Designing a minibinder against an Arthrobacter maleylpyruvate isomerase family enzyme

The starting design was a 64-residue minibinder with four helices, lying across a largely loop-built surface of its target, a mycothiol-dependent enzyme of the maleylpyruvate isomerase family from Arthrobacter. All structures and outcomes here were computed rather than measured, so they are plausible but untested predictions.

Target sequence: MIEHLIREVSAGLAVAGEDLKATVKGIDDSSFGEPTALPGWSRAHVVAHAEGISRAMQRQVEHATQGNLIELYDGGYEGRVQAIEARAQRPAAEQKEALVAAVDAAVGAFENARDQWEAKVSFRNGTVYDAALALWRELVIHASDLDAGTTTRDWSDRFCHYLIDFLAARVPQGTVLKLQPMGEEAITVQAPGSDDTSEAAHTVVVTGALQDIAAWLAGREPVGGLEATDAAEDADTVDLPELGPWPAAVSPQ

Starting design: RRRRRWRREREEAEEALEELKERYGAVELYEIFASMSYDELMEEFGEDPPFRIAIKAVFKYGIF

Computed backbone of the complex, before any changes:
Amino acid sequence: MIEHLIREVSAGLAVAGEDLKATVKGIDDSSFGEPTALPGWSRAHVVAHAEGISRAMQRQVEHATQGNLIELYDGGYEGRVQAIEARAQRPAAEQKEALVAAVDAAVGAFENARDQWEAKVSFRNGTVYDAALALWRELVIHASDLDAGTTTRDWSDRFCHYLIDFLAARVPQGTVLKLQPMGEEAITVQAPGSDDTSEAAHTVVVTGALQDIAAWLAGREPVGGLEATDAAEDADTVDLPELGPWPAAVSPQ
Amino acid sequence: RRRRRWRREREEAEEALEELKERYGAVELYEIFASMSYDELMEEFGEDPPFRIAIKAVFKYGIF
């Protein structure tokens, strides 16, 4: 059971790594300083972050296989911020080379340790498997955040289904989302621990392409349109609900 | 119409982050966001509109 999930995530990491590297290599050096949809982050910042998280996850895996728990970032959160700014200031060619090396090393570290994905890491008090899922999200989503030929429509169906399940935590209390991806069965999501059988529970049906639904749940503007309707009155179009925070945005460390 | 909402939200978030960086500096601002949960940040700073907007934006994208 778990072994096929490990193979699936490992394959997803390898593909995501290749896709991010190709996207970054395709960016003109002169445009590395251009802004992205992420407030306050240029392409250089996105690449610097992707390098940093890849190196951090490589260290997590390598220490976990030795039975050691370490901080996610050298120097804690202050170290993370300083590294992103420093890395983003380097020439674009240097940033590209560093990204490629960091992604290759991280993906390789997870592959080399695939028999030990149950080992503990400090990241969210989880396992190597949880760190692999986190890296998979980082590599896939930031490839599209670069706005350099890769979009959220390029996300695989498998990644979108995983992401929808992970981001169910963003659904506000008292709301149930019935996601209706085109050509698929509906997916019902609500915040974990929402066992509210209250009559105040509110169902919103969200219809669109699978990738657009996943992008919206991730806080990214969908490429295609989404339609939201109130399930209590089938004809009523409503606004998409405001979502809560990403579940992994801040570690309590 | 929906494209205008996304653009407007991004622009508001950028303005809020710029104002907060003026108040705290980029490193200290990041340390504040990194040291507290979403609920703690909203409780401590959510009455301040630039802070509320910035907190929502940071946690919307999952970049911390």

The binder's first helix ran along target loops around Pro39 and Glu221, while its second faced a target helix bearing Tyr77, Glu78 and Val81. Its fourth helix and tail lay against target Leu38, Trp41, Arg220 and Trp246. Each round changed the parent, meaning the best design so far.

The first round changed Tyr30 to Phe and Ile63 to Met, which was predicted to benefit binding. In helix 2, Phe30 kept target Val81 but left Tyr77. In the tail, Met63 gave up a backbone hydrogen bond to target Arg80 but added Pro39 to its packing on Leu38 and Trp41. Flexible methionine may fit this nonpolar patch better, though neither change was tested alone. Both were carried forward.

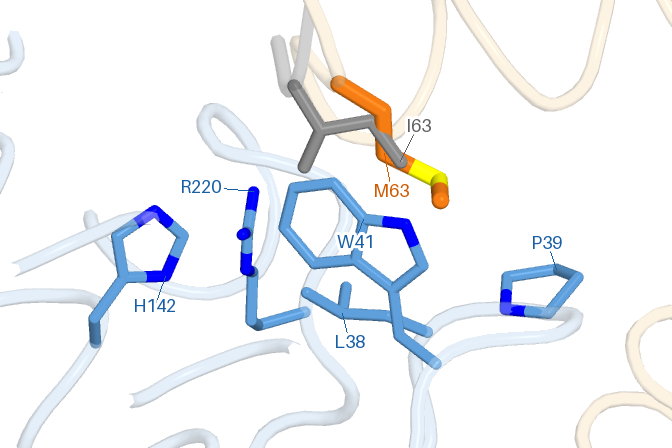
Ile63 to Met near target Leu38, Pro39 and Trp41, with the old side chain gray, the new one orange and target residues blue. Here and below, any dashes link polar atoms that lie close in one sampled model; the discussion ignores those that don't recur across predictions.

Benchmarked against the parent, the Arg10 to Ile and Phe30 to Leu variant ranked far lower for predicted binding. Arg10, in helix 1, had covered target Ala37 and Pro39, whereas the shorter Ile reached only Ala37. Leu30 still met target Val81, though with less surface to offer. The parent stayed.

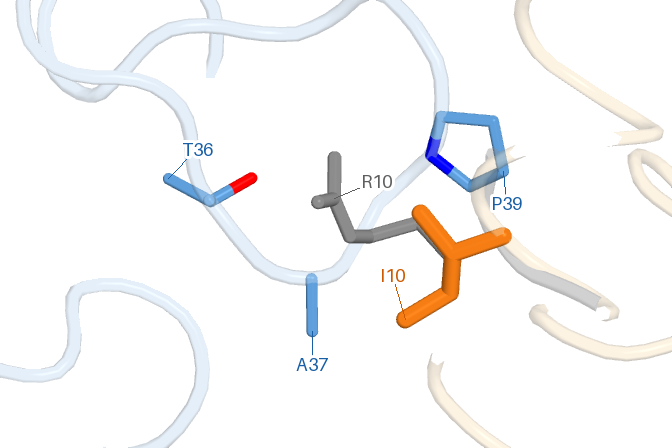
Arg10 to Ile near target Ala37 and Pro39.

Round three combined Arg1 to Trp, Arg10 to Phe, Glu14 to Pro and Ala34 to Ile, and the model said this greatly weakened the interface. Phe10 lost steady contact, and Pro14 kept target Pro39 but lost Gly40. Position 1 remained free, and Ile34 stayed on target Tyr77. Proline may have distorted helix 1, where Trp6 also lost packing. None was kept.

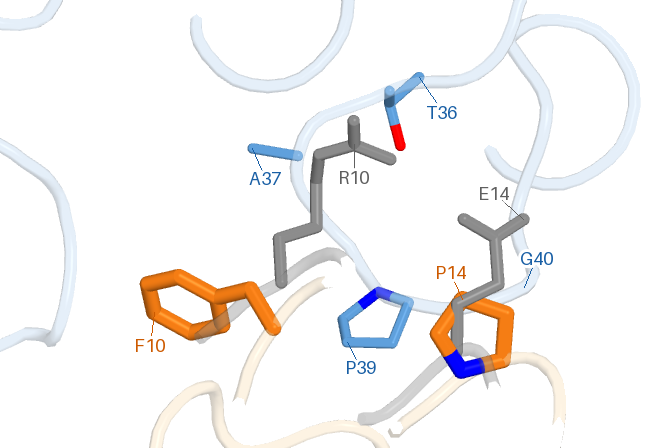
Glu14 to Pro and Arg10 to Phe near target Ala37, Pro39 and Gly40.

Arg3 to Tyr with Phe64 to Gly was predicted to be unfavorable. Tyr3, in helix 1, packed on target Glu221, which Arg had only grazed. Glycine, however, removed the terminal ring from target Trp246 and Ala248, and its backbone hydrogen bond to Tyr77 was probably poor compensation. The parent remained.

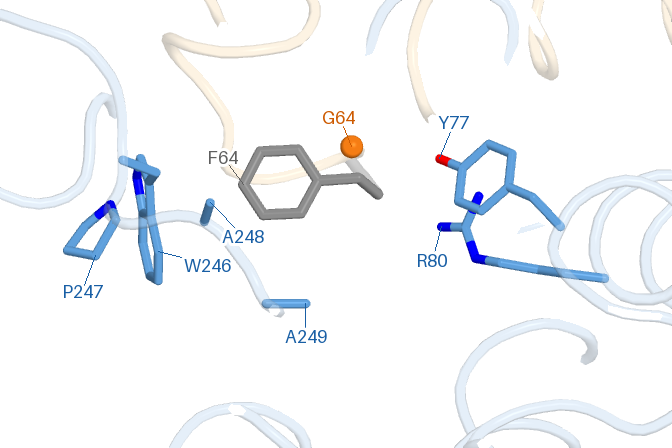
Phe64 to Gly near target Tyr77, Trp246 and Ala248.

With Lys60 to Asn alone, predicted affinity went up. In helix 4, Lys had packed on target Gly219 and hydrogen-bonded to Arg170 through its backbone. Asn kept that bond, added a backbone bond to target Trp246, and used its side chain to bond with Arg170 and the Gly219 backbone. A short, neutral amide seemed well suited to these partners. The pose shifted, and this became the parent.

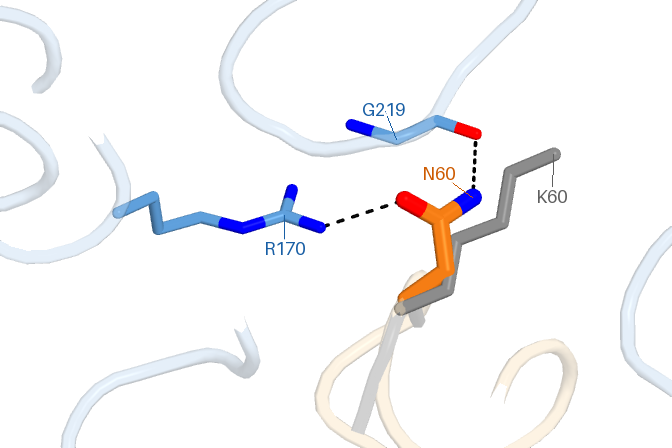
Lys60 to Asn near target Arg170 and Gly219.

Arg2 to Gln with Leu17 to Glu was predicted to be very harmful to binding. In helix 1, position 2 only brushed the target either way. Leu17 had packed on target Pro39, whereas Glu merely grazed it and Gly40, plausibly because a carboxylate makes a poor partner for a nonpolar ring. Both were dropped.

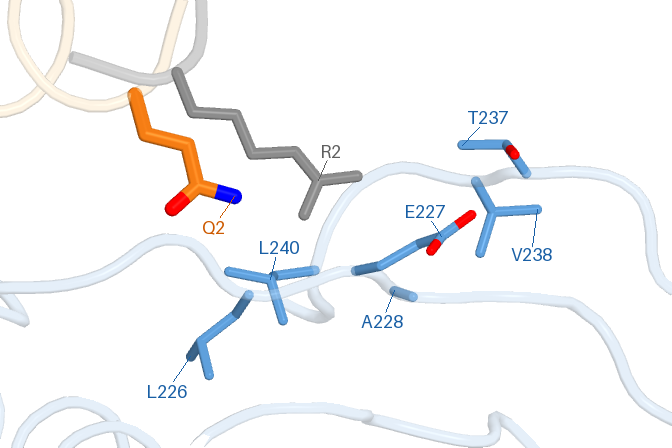
Arg2 to Gln near target Leu226 and Leu240.

Against the parent, the Gly62 to Glu and Phe64 to Tyr variant ranked lower for predicted binding. Tyr64 traded packing on target Arg80 for a backbone bond to it, and packed and hydrogen-bonded with Trp41. Glu62, also in the tail, packed on target Trp246 but approached Glu138, and repulsion may have outweighed the gains. The parent stayed.

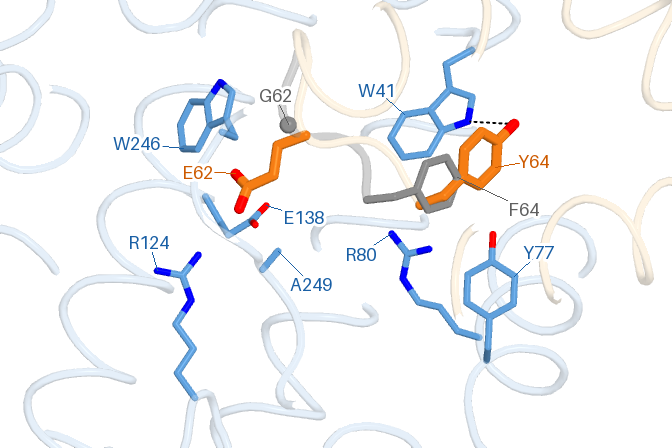
Phe64 to Tyr and Gly62 to Glu near target Trp41, Arg80, Glu138 and Trp246.

Round eight made Arg3 to Asn, Phe30 to Gln, Asn60 to Tyr and Gly62 to Thr, which in the model weakened the interface sharply. Asn3 lost a salt bridge to target Glu221 and a bond to the Val223 backbone. Gln30 left target Trp41, and Tyr60 replaced the amide's hydrogen bonds with packing. Thr62 packed on target Trp246, and the pose shifted. Any of these could have contributed, and none was kept.

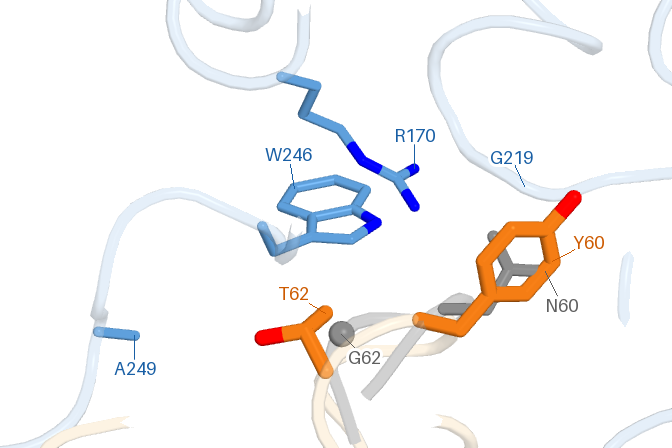
Asn60 to Tyr and Gly62 to Thr near target Arg170, Gly219 and Trp246.

Asn60 to Glu with Met63 to Ile was computed to be strongly unfavorable. Glu60 formed a salt bridge with target Arg170 but, unable to donate a side-chain hydrogen bond, lost the one to Gly219. Ile63 lost target Pro39 and the backbone bond to Arg80 that Met had regained. Pairing charges apparently could not offset these losses, and the parent stood.

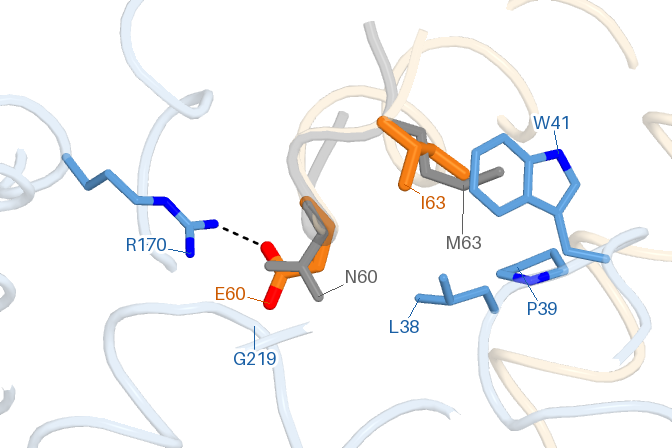
Asn60 to Glu and Met63 to Ile near target Pro39, Arg170 and Gly219.

With Trp6 to Phe, Glu14 to Gln, Ser35 to Thr and Phe51 to Met, predicted affinity rose. The smaller ring at position 6 kept target Glu221 and Pro222 while releasing Gly219 and Arg220. Thr35, in helix 2, packed on target Glu78, which Ser had only brushed, and binder Arg2 gained target Leu240. Positions 14 and 51 had no steady contact before or after. The credit could not be divided, and all four changes entered the parent.

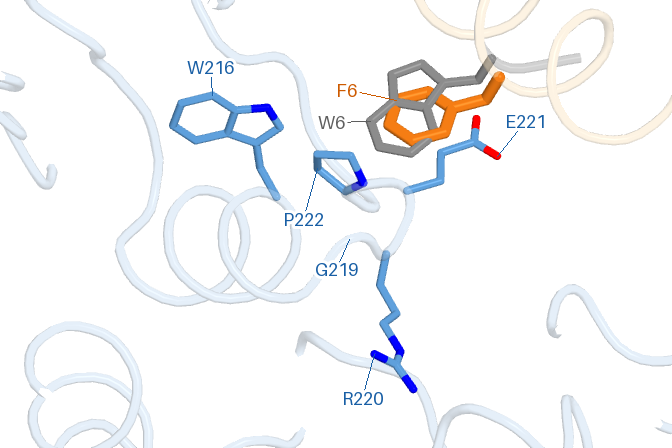
Trp6 to Phe near target Gly219, Arg220, Glu221 and Pro222.

Leu17 to Met, Ala57 to Ile, Tyr61 to Trp and Gly62 to His together were predicted to harm binding severely. The model could not place this variant reliably, so its contacts were unknown. Tyr61, in helix 4, had nestled against target Ala37, Leu38, Pro39 and Arg220, and crowding there was one possible cause. The parent was retained.

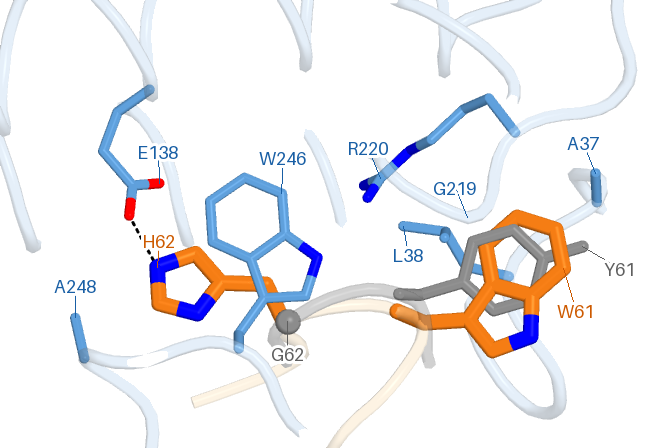
Tyr61 to Trp and Gly62 to His near target Ala37, Leu38, Arg220 and Trp246.

The variant with Arg3 to Tyr, Phe6 to Leu, Phe59 to Ile and Gly62 to Ala ranked far below the parent for predicted binding. Tyr3 lost target Val223, and Leu6 lost Pro222. Ile59, in helix 4, kept target Pro245 but lost its backbone bond to Trp246, although Ala62 packed there. The pose shifted, perhaps because aromatic rings had seated better on those prolines. All were discarded.

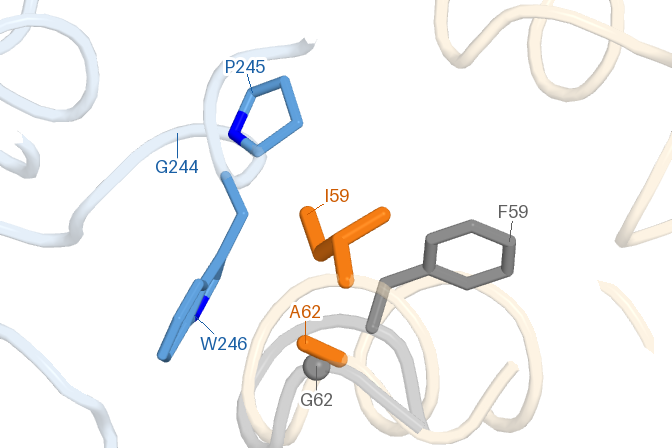
Phe59 to Ile and Gly62 to Ala near target Pro245 and Trp246.

Ala34 to Val with Lys56 to Ser greatly weakened the modelled interface. Ser56, in helix 4, could not replace lysine's salt bridge to target Glu242. Val34 still packed on target Tyr77, but its extra bulk may have contributed to a shift in pose. The parent stayed.

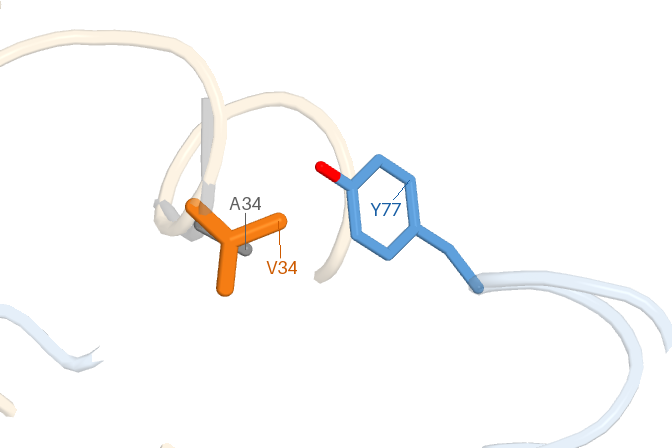
Ala34 to Val near target Tyr77, with the old binder laid onto the new pose.

Arg3 to Met with Met63 to His was predicted to be highly unfavorable. Met3 exchanged the hydrogen bond to target Val223 for packing on Glu221. His63 kept methionine's contacts and added a bond to the target's Pro39 backbone, so its contacts did not explain the result. Burying a polar ring may have been costly. Neither was kept.

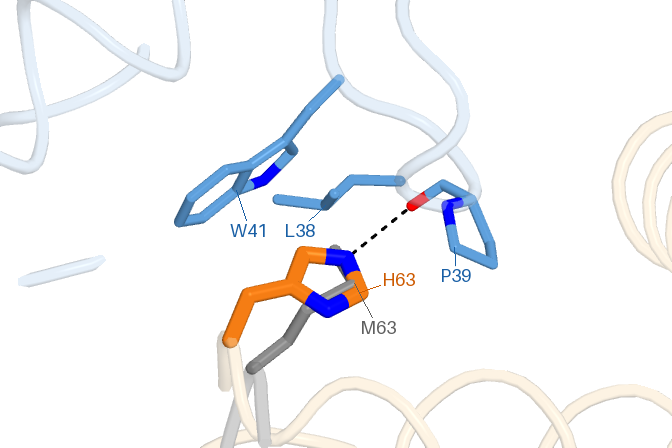
Met63 to His near target Leu38, Pro39 and Trp41.

With Phe64 to Met alone, predicted affinity fell steeply. Phe had packed on target Arg80, which Met only grazed, and binder Glu31 and Thr35 also lost packing. A flat ring against arginine may have steadied the tail and nearby helix 2. Phe64 stayed.

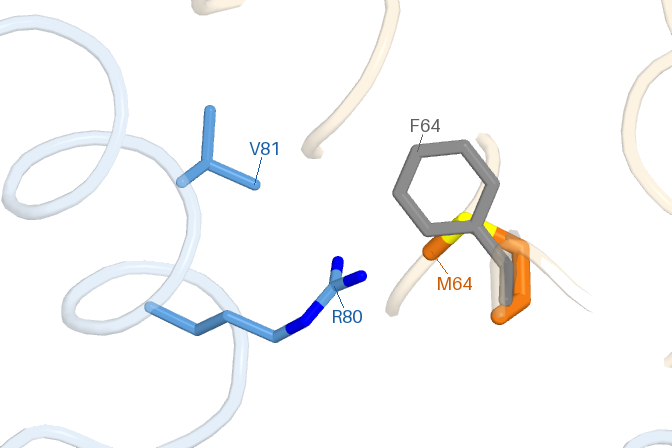
Phe64 to Met near target Arg80 and Val81.

Arg3 to Glu, Arg5 to Tyr, Arg10 to Lys and Phe64 to Met were together predicted to be very harmful. The three helix 1 positions were left without steady contact, giving up target Val223 and Ala37, and Met64 again only brushed Arg80. Losing positive charge near target Glu221 and Asp239 may have hurt, but Met64 had been costly by itself. The parent remained.

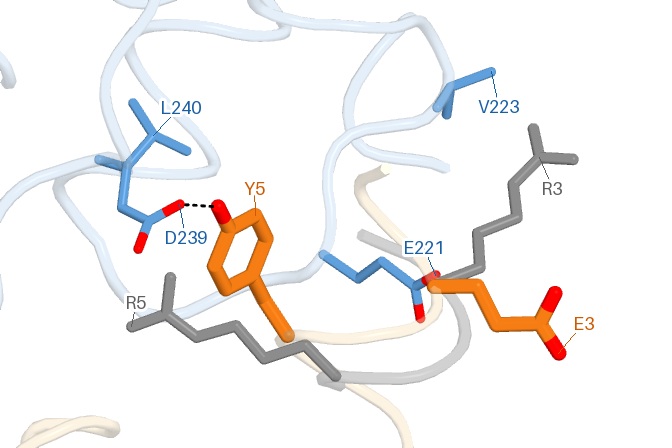
Arg3 to Glu and Arg5 to Tyr near target Glu221, Val223 and Asp239.

Compared with the parent, the Val27 to Ile, Phe30 to Ile, Ala57 to Phe and Phe64 to Leu variant ranked far lower for predicted binding. The pose shifted, leaving Ile27 without steady contact and moving position 30 from target Val81 to Tyr77. Phe57 packed on target Pro39 while binder Leu17 lost it, suggesting displacement. Leu64 packed on target Ile53, Phe123 and Glu138 rather than Arg80. None was kept.

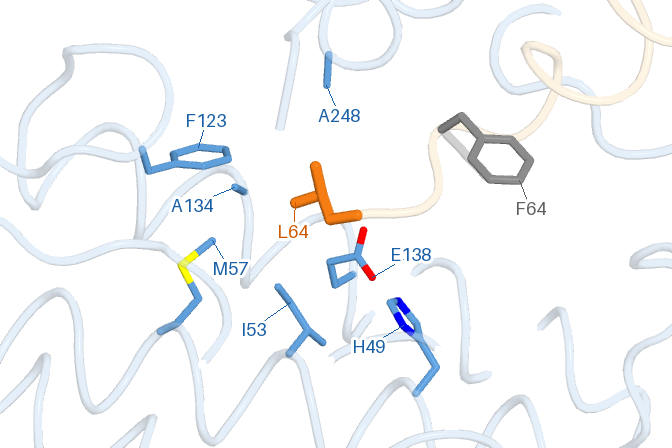
Phe64 to Leu near target Ile53, Phe123 and Glu138, with the old binder laid onto the new pose.

The best design therefore came from round ten, carrying Phe6, Gln14, Phe30, Thr35, Met51, Asn60 and Met63. It ranked far above the start for predicted binding, with a confidently modelled interface.

Final design: RRRRRFRREREEAQEALEELKERYGAVELFEIFATMSYDELMEEFGEDPPMRIAIKAVFNYGMF

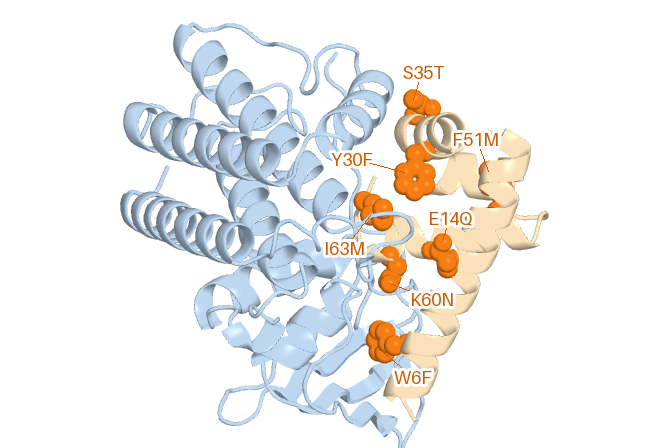
The final complex, with the target pale blue, the binder pale orange and side chains that differ from the start as orange spheres.

For this target, the predictions favored nonpolar cover for its Leu38, Pro39 and Trp41 patch, supplied by binder Leu17, Tyr61 and Met63. They favored a small neutral amide at binder position 60, bridging target Arg170 and Gly219, and phenylalanine at position 64, against target Arg80. These two preferences were the clearest, since each was tested alone. Combined changes also pointed to aromatic rings at binder positions 6, 30 and 59, against target Pro222, Val81 and Pro245, to arginines at 3 and 10, and to lysine at 56 for target Glu242. The things to avoid, more tentatively, were proline within helix 1, acidic side chains facing target Pro39 or Glu138, and added bulk at binder positions 34, 57 and 62.